# Design review: a nanobody against a YjgF-like protein

A tyrosine on a helix of the target, a YjgF-like protein from Saccharomycetales, marks the spot where CDR1 and CDR3 of the starting nanobody converge. All structures and binding effects described here are computed, not measured.

Target sequence: MSAKRSNSTITPVRTSQAPPPAASYSQAIKVNGFIYVSGQIPYTPDNKPLPEGATLAEQAEQVIQNVSNILEASNSSLNHIVKANIFLTDMQAQFGEFNQVYAKYFSEHKPARSCVAVKELPLGVPLEMEVVAVERDDTKL

Starting nanobody: QLQLVESGGGLVQAGGSMRLSCAASRNISTFRVGWHRQAPGKQRELVAKILTVSTIYADSVKGRFTISRDNTKNTVYLQMNSLKVEDTAVYYCAAFDLKSGESYWGQGTQVTVSS

Predicted structure:
């Protein structure tokens, strides 16, 4: 029998616990045990921005919660992230505060990370985060 | 791993107030926390939960109940005002670990509202 890999099944992920897609994309895609999570912004699951005056830390908390909820719907978790990409609109003003929140979640599990500044993000938000994760290993059940 | 212990329940007259507490056995700052309740013969329902900068309340308790947390004490509270007989239920503290994706529940505390 050939060792050739079979065609991969591509499965979109959808949850009401994170902001719905605003355009032609999925919240996440599962393929070959990997989960690719679309860039998350600091909007609530009912697709509203945080209240005026929300700090960058509060916005980072919302972004991480959105990622967590999508990963939970993907049979995964924040502890299964392998790569995180963070986009900020003002590195000097934002990185320290962002990084304090990030460290609360990732100081033990430390995925590969990129953090870059961009000119602007959708809807004028100050930060966006996308991740790649692996699906849970259920063998310990 | 995480133990949640509710306290503060009991008997109260309609129109009264009561404050429930939920003590966590360790730091829960990275957890989503909330309260649920189960009345006799009914399914468990969400009462309130804390998101980052907002809270979600069941329609039946809006304006009467307030959820809060004190991360320095690893404690979640539910302040219940203007209590009604319909609020009689076992109240459960719940915590969801955003890092692992695991959920934890307390054993529950009985709240009985008499007319």

Numbering is sequential along each chain rather than by an antibody scheme, which makes that tyrosine target Y105. Each step swaps binder residues in the baseline, the best design so far. Target residues are always labelled as such.

Step 1. K99->H replaces a CDR3 lysine that lies against target Y105 and hydrogen-bonds through its backbone to target S77, L78 and N79. Checked in silico, it looks like a large downgrade and is dropped. No reliable binding pose emerges. Perhaps the ring cannot fit as the flexible lysine does without disturbing those backbone bonds.

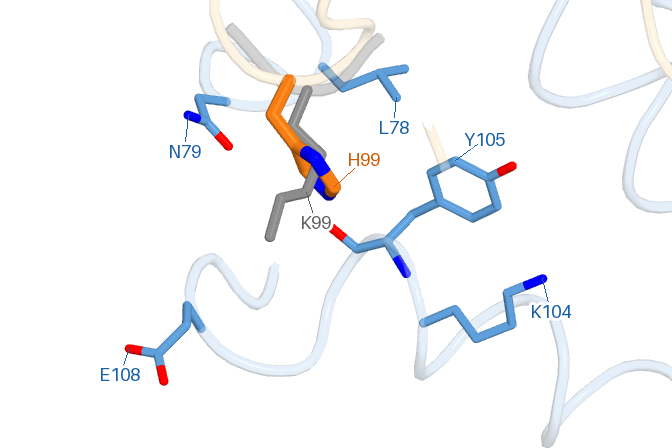
K99->H near target L78, N79 and Y105, with the old side chain gray, the new one orange and target residues blue. Here and below, any dashes link polar atoms that lie close in one sampled model; the discussion ignores those that don't recur across predictions.

Step 2. L51->Y changes a CDR2 leucine that only grazes target Q65. Predicted affinity turns out higher, and this becomes the baseline. Y51 rests on target Q65 and hydrogen-bonds to target N69, so a ring with a polar tip seems to suit these helix amides.

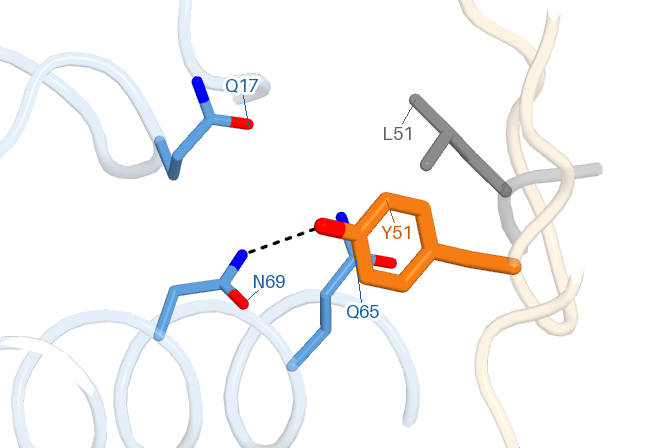
L51->Y beside target Q17, Q65 and N69.

Step 3. S100->T alters a CDR3 serine in marginal contact with target S77, N79 and R136. It probably makes no difference to modelled binding, so serine stays. T100 hydrogen-bonds to target R136 through its backbone, and the extra methyl apparently adds little.

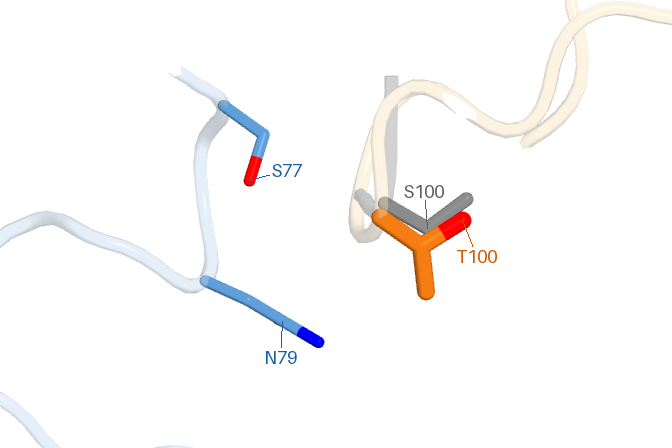
S100->T beside target S77 and N79.

Step 4. Y51->A removes the side chain that meets target Q65 and N69. In silico it looks like a downgrade, and tyrosine stays. Alanine hardly reaches target Q65, and R32 loses its salt bridge to target E72. This supports the idea that position 51 needs reach.

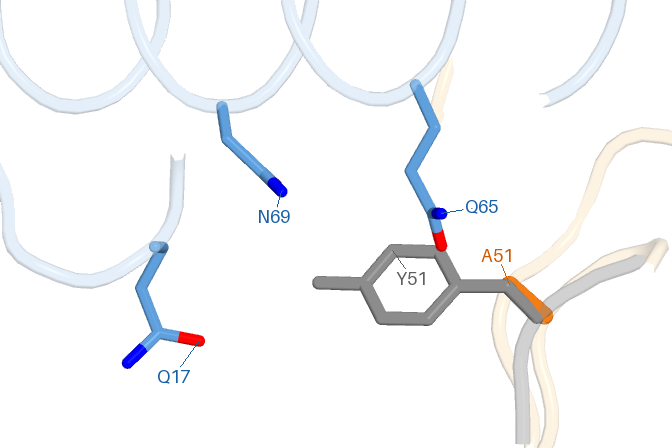
Y51->A beside target Q17, Q65 and N69.

Step 5. T52->R replaces a CDR2 threonine that sits against target E61 and hydrogen-bonds to it. Predicted affinity turns out far lower, and the baseline holds. The complex cannot be modelled with confidence. Arginine may simply be too large here, despite the opposite charge nearby.

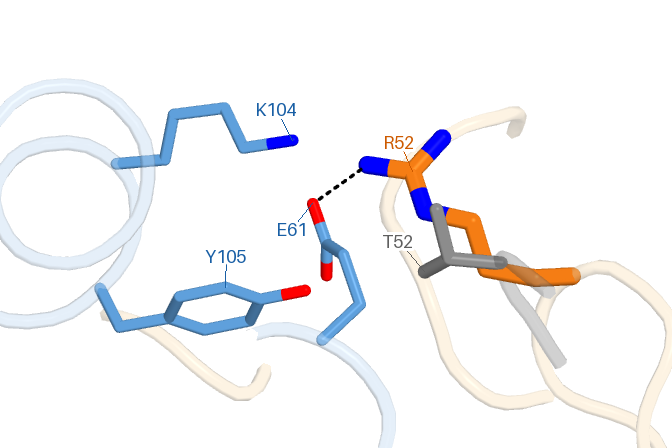
T52->R among target E61, K104 and Y105.

Step 6. S54->N lengthens a CDR2 serine that just brushes target Q62 and Q65. By the prediction it probably improves binding, and it joins the baseline. N54 hydrogen-bonds to both glutamines, likely because its amide spans a gap that serine cannot.

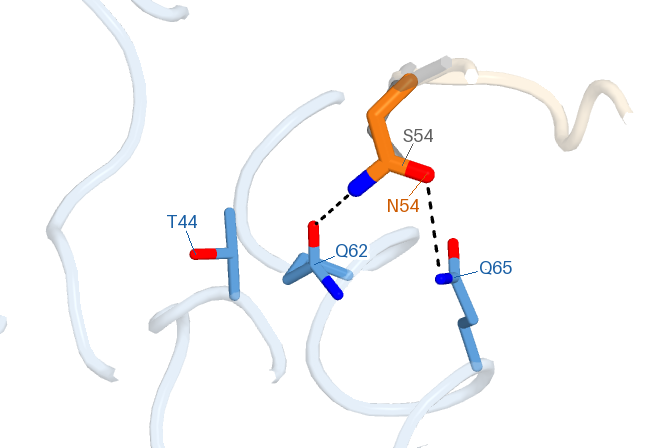
S54->N near target T44, Q62 and Q65.

Step 7. T52->Y + K99->M changes the threonine on target E61 and the lysine on target Y105, which in this baseline also forms a salt bridge with target E108. The computed result looks like a major downgrade, and neither is kept. There is no dependable pose. Crowding at 52 or lost charge at 99 could each be responsible.

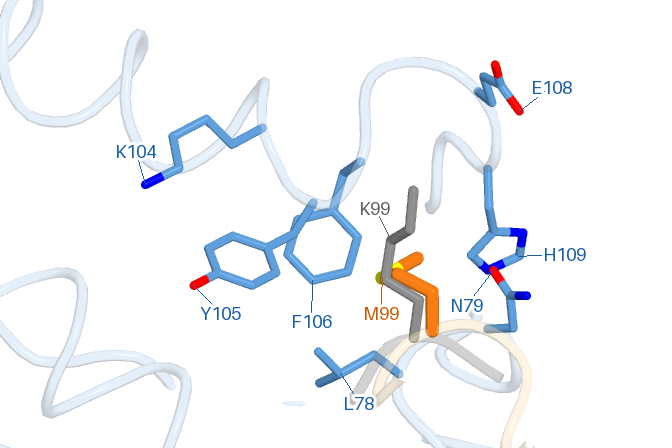
K99->M near target N79, Y105 and E108.

Step 8. F31->Y + F96->Y + E102->D covers a CDR1 residue with no stable target contact, a CDR3 ring on target E72 and a CDR3 glutamate that skims target R136. Predicted affinity turns out higher, and all three carry forward. D102 forms a salt bridge with target R136, Y96 stays on target E72, and Y31 still lacks a steady partner. The S100 backbone also gains a bond to target S77. The charge pair is a plausible cause, though no swap is isolated.

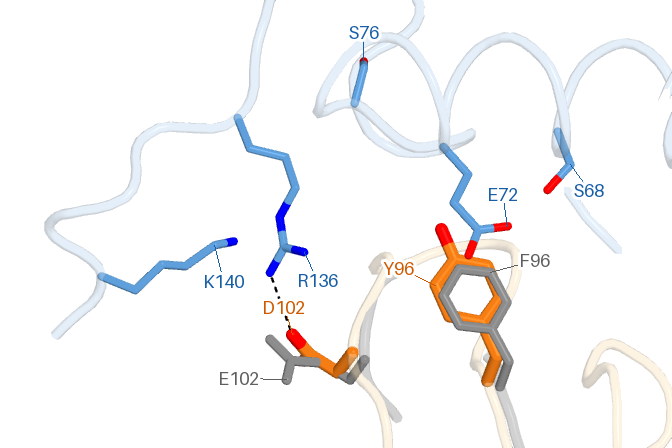
F96->Y + E102->D with target E72, S76 and R136.

Step 9. T52->V + V53->I alters the CDR2 pair lying on target E58, E61 and Q62. It probably improves modelled binding and becomes the baseline. V52 keeps the contact with target E61, and I53 extends to target L50, though K99 loses its bridge to target E108. Together the swaps likely cover more nonpolar surface, including the carbon stems of the glutamates.

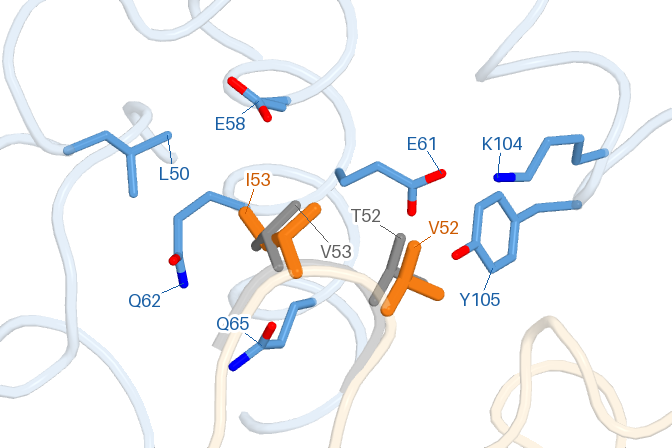
T52->V + V53->I with target L50, E58, E61 and Q62.

Step 10. R32->H + K99->W + D102->Y replaces the salt-bridge partners of target E72 and R136, along with the lysine on target Y105. Checked in silico, the set looks like a severe downgrade and is discarded. No trustworthy pose remains. Lost charge pairing and bulk at 99 are both suspects.

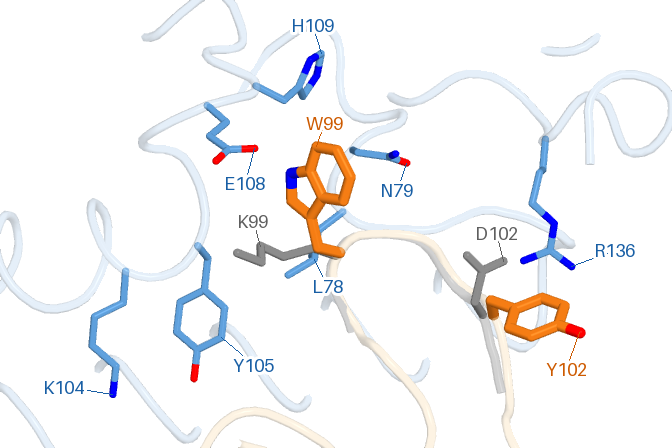
K99->W + D102->Y near target N79, Y105 and R136.

Step 11. N54->H + Y96->D + G101->R changes the amide bonded to target Q62 and Q65, the ring on target E72 and a CDR3 glycine whose backbone bonds to target R136. Predicted affinity turns out much lower, so the baseline stands. R101 bridges to target E72 and bonds to target S68 and N69, but H54 shifts to target T44 and D96 has no steady contact. The gains apparently cannot offset a looser CDR2 and an acid placed near target E72.

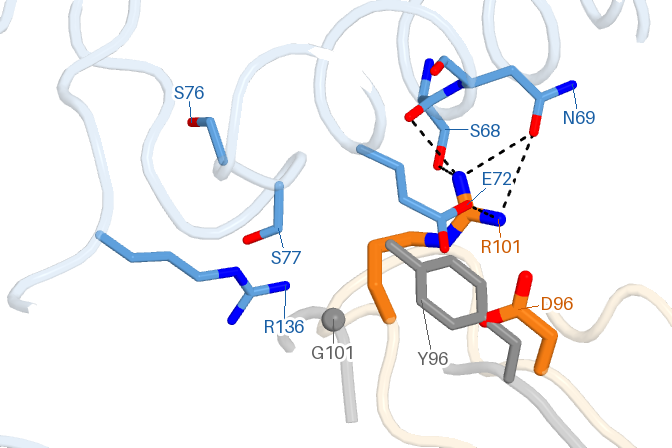
Y96->D + G101->R with target S68, N69, E72 and R136.

Step 12. S29->D + I53->V + Y96->F changes a CDR1 serine with no steady contact and reverts the residues on target L50 and E72. It probably impairs modelled binding and is not kept. D29 grazes target Y105, V53 no longer reaches target L50, and F96 remains on target E72, while S100 loses its bond to target S77. Reduced packing at 53 may contribute, but the effects cannot be separated.

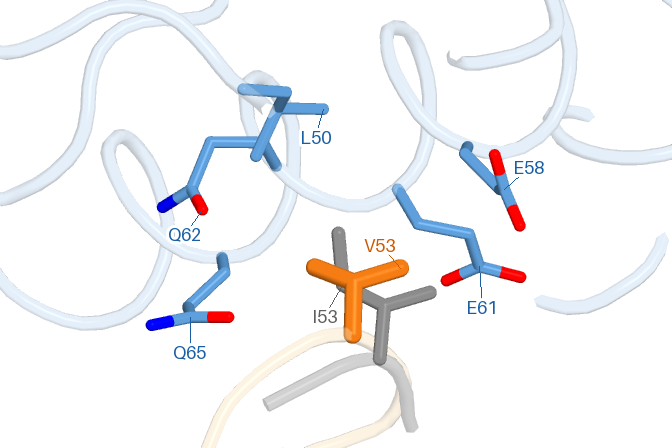
I53->V with target L50, E58, E61 and Q62.

Step 13. I53->P + N54->Q + L98->I alters the CDR2 residues around target Q62 and a CDR3 leucine that rests on target S68 and pairs backbones with target L78. In silico this looks like a large downgrade, and it is set aside. P53 loses target E61, Q54 trades its hydrogen bonds for contact with target T44, and I98 touches target S68, L78 and Y105. Backbone bonds from S100 and G101 disappear, suggesting that both loops sit differently.

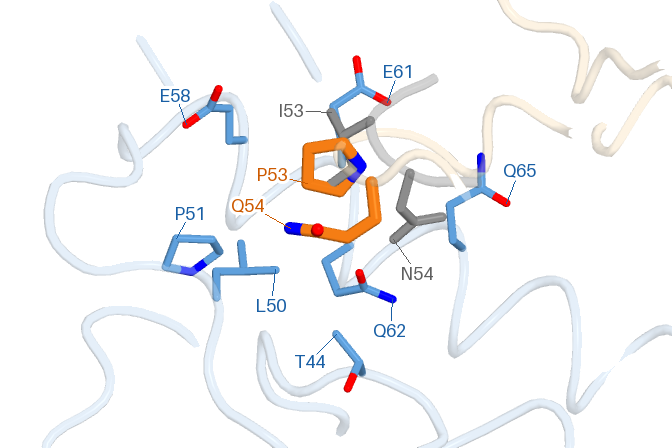
I53->P + N54->Q near target T44, L50, E58 and Q62.

Step 14. T30->D + Y96->N replaces the CDR1 threonine on target K104 and Y105 and the ring on target E72. Predicted affinity turns out far lower, and both are dropped. D30 scarcely meets target K104, with no salt bridge, and N96 only brushes target E72. Lost packing is the likely cost.

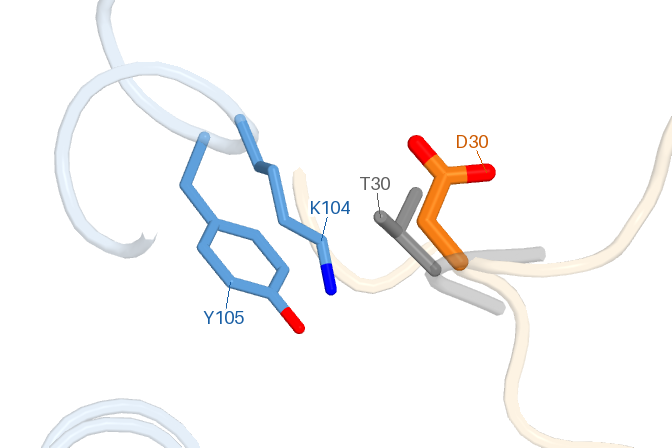
T30->D beside target K104 and Y105.

Step 15. L98->S shrinks the leucine on target S68. It probably impairs modelled binding severely, so leucine stays. S98 keeps the backbone bond to target L78 and bonds to target Q65, but I53 and N54 lose contacts. The leucine's bulk may help seat the whole nanobody.

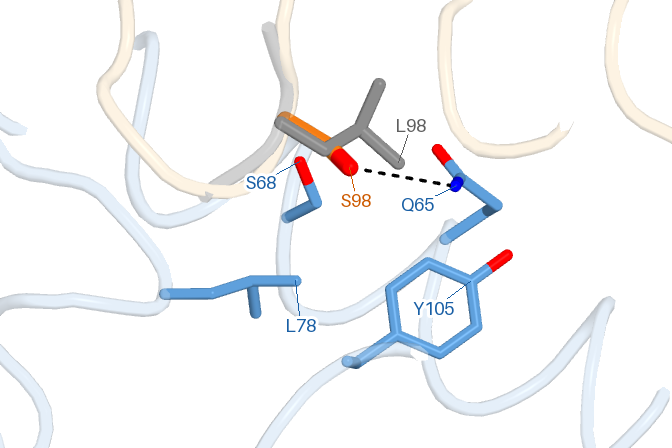
L98->S among target Q65, S68, L78 and Y105.

Step 16. L98->W enlarges that same leucine on target S68. Checked in silico, it looks like a large downgrade and is discarded. W98 spreads over target I64, Q65, S68, L78 and Y105, while T30 leaves target K104. These contacts do not explain so large a drop, though a strained fit is possible.

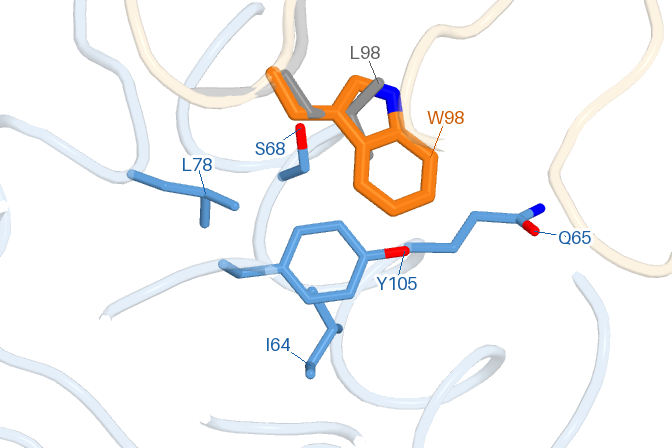
L98->W among target I64, Q65, S68, L78 and Y105.

Step 17. T30->D + V52->Y + D102->Y changes the threonine on target K104 and Y105, the valine on target E61 and the partner of target R136. Predicted affinity turns out far lower, leaving the baseline unchanged. The pose is too uncertain to read, but lost packing, crowding and a broken salt bridge could all contribute.

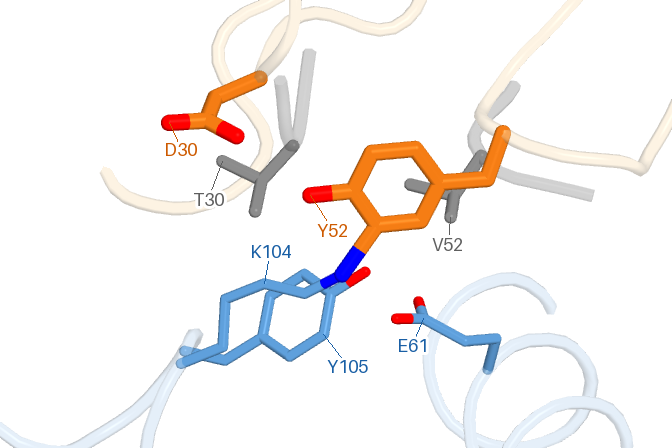
T30->D + V52->Y near target E61, K104 and Y105.

The best design is the baseline from step 9, predicted to bind far better than the start. It carries F31->Y + L51->Y + T52->V + V53->I + S54->N + F96->Y + E102->D.

Final nanobody: QLQLVESGGGLVQAGGSMRLSCAASRNISTYRVGWHRQAPGKQRELVAKIYVINTIYADSVKGRFTISRDNTKNTVYLQMNSLKVEDTAVYYCAAYDLKSGDSYWGQGTQVTVSS

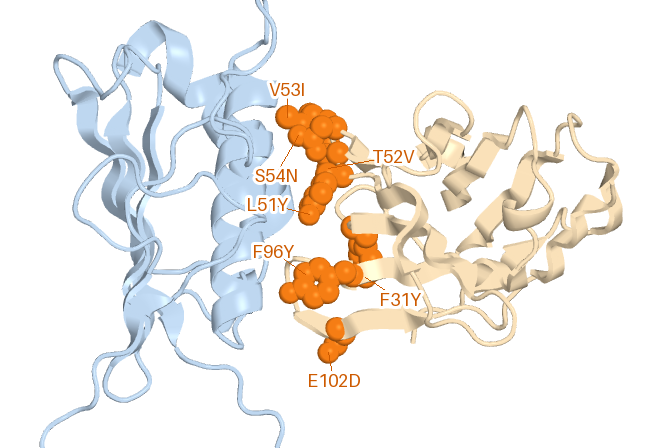
The final complex, with the target pale blue, the binder pale orange and side chains that differ from the start as orange spheres.

The predictions favor a CDR2 fitted closely to the helical face from target E58 to N69. The clearest evidence is for tyrosine at 51 and asparagine at 54, which each help as single swaps and hydrogen-bond to target amides. Compact valine at 52 and isoleucine at 53, reaching target L50, are favored as a pair.

In CDR3 they favor a medium-sized leucine at 98 and a lysine at 99 lying on target Y105, with the loop backbone bonded along target S77 to N79. Combined swaps give less direct support for threonine at 30, an aromatic ring at 96, and salt bridges from R32 to target E72 and from D102 to target R136.

The predictions argue against bulk at 52, a very short side chain at 51, a much smaller or larger one at 98, and replacing K99. They also give no support to trading a snug side chain for a charged one merely because an opposite charge lies nearby.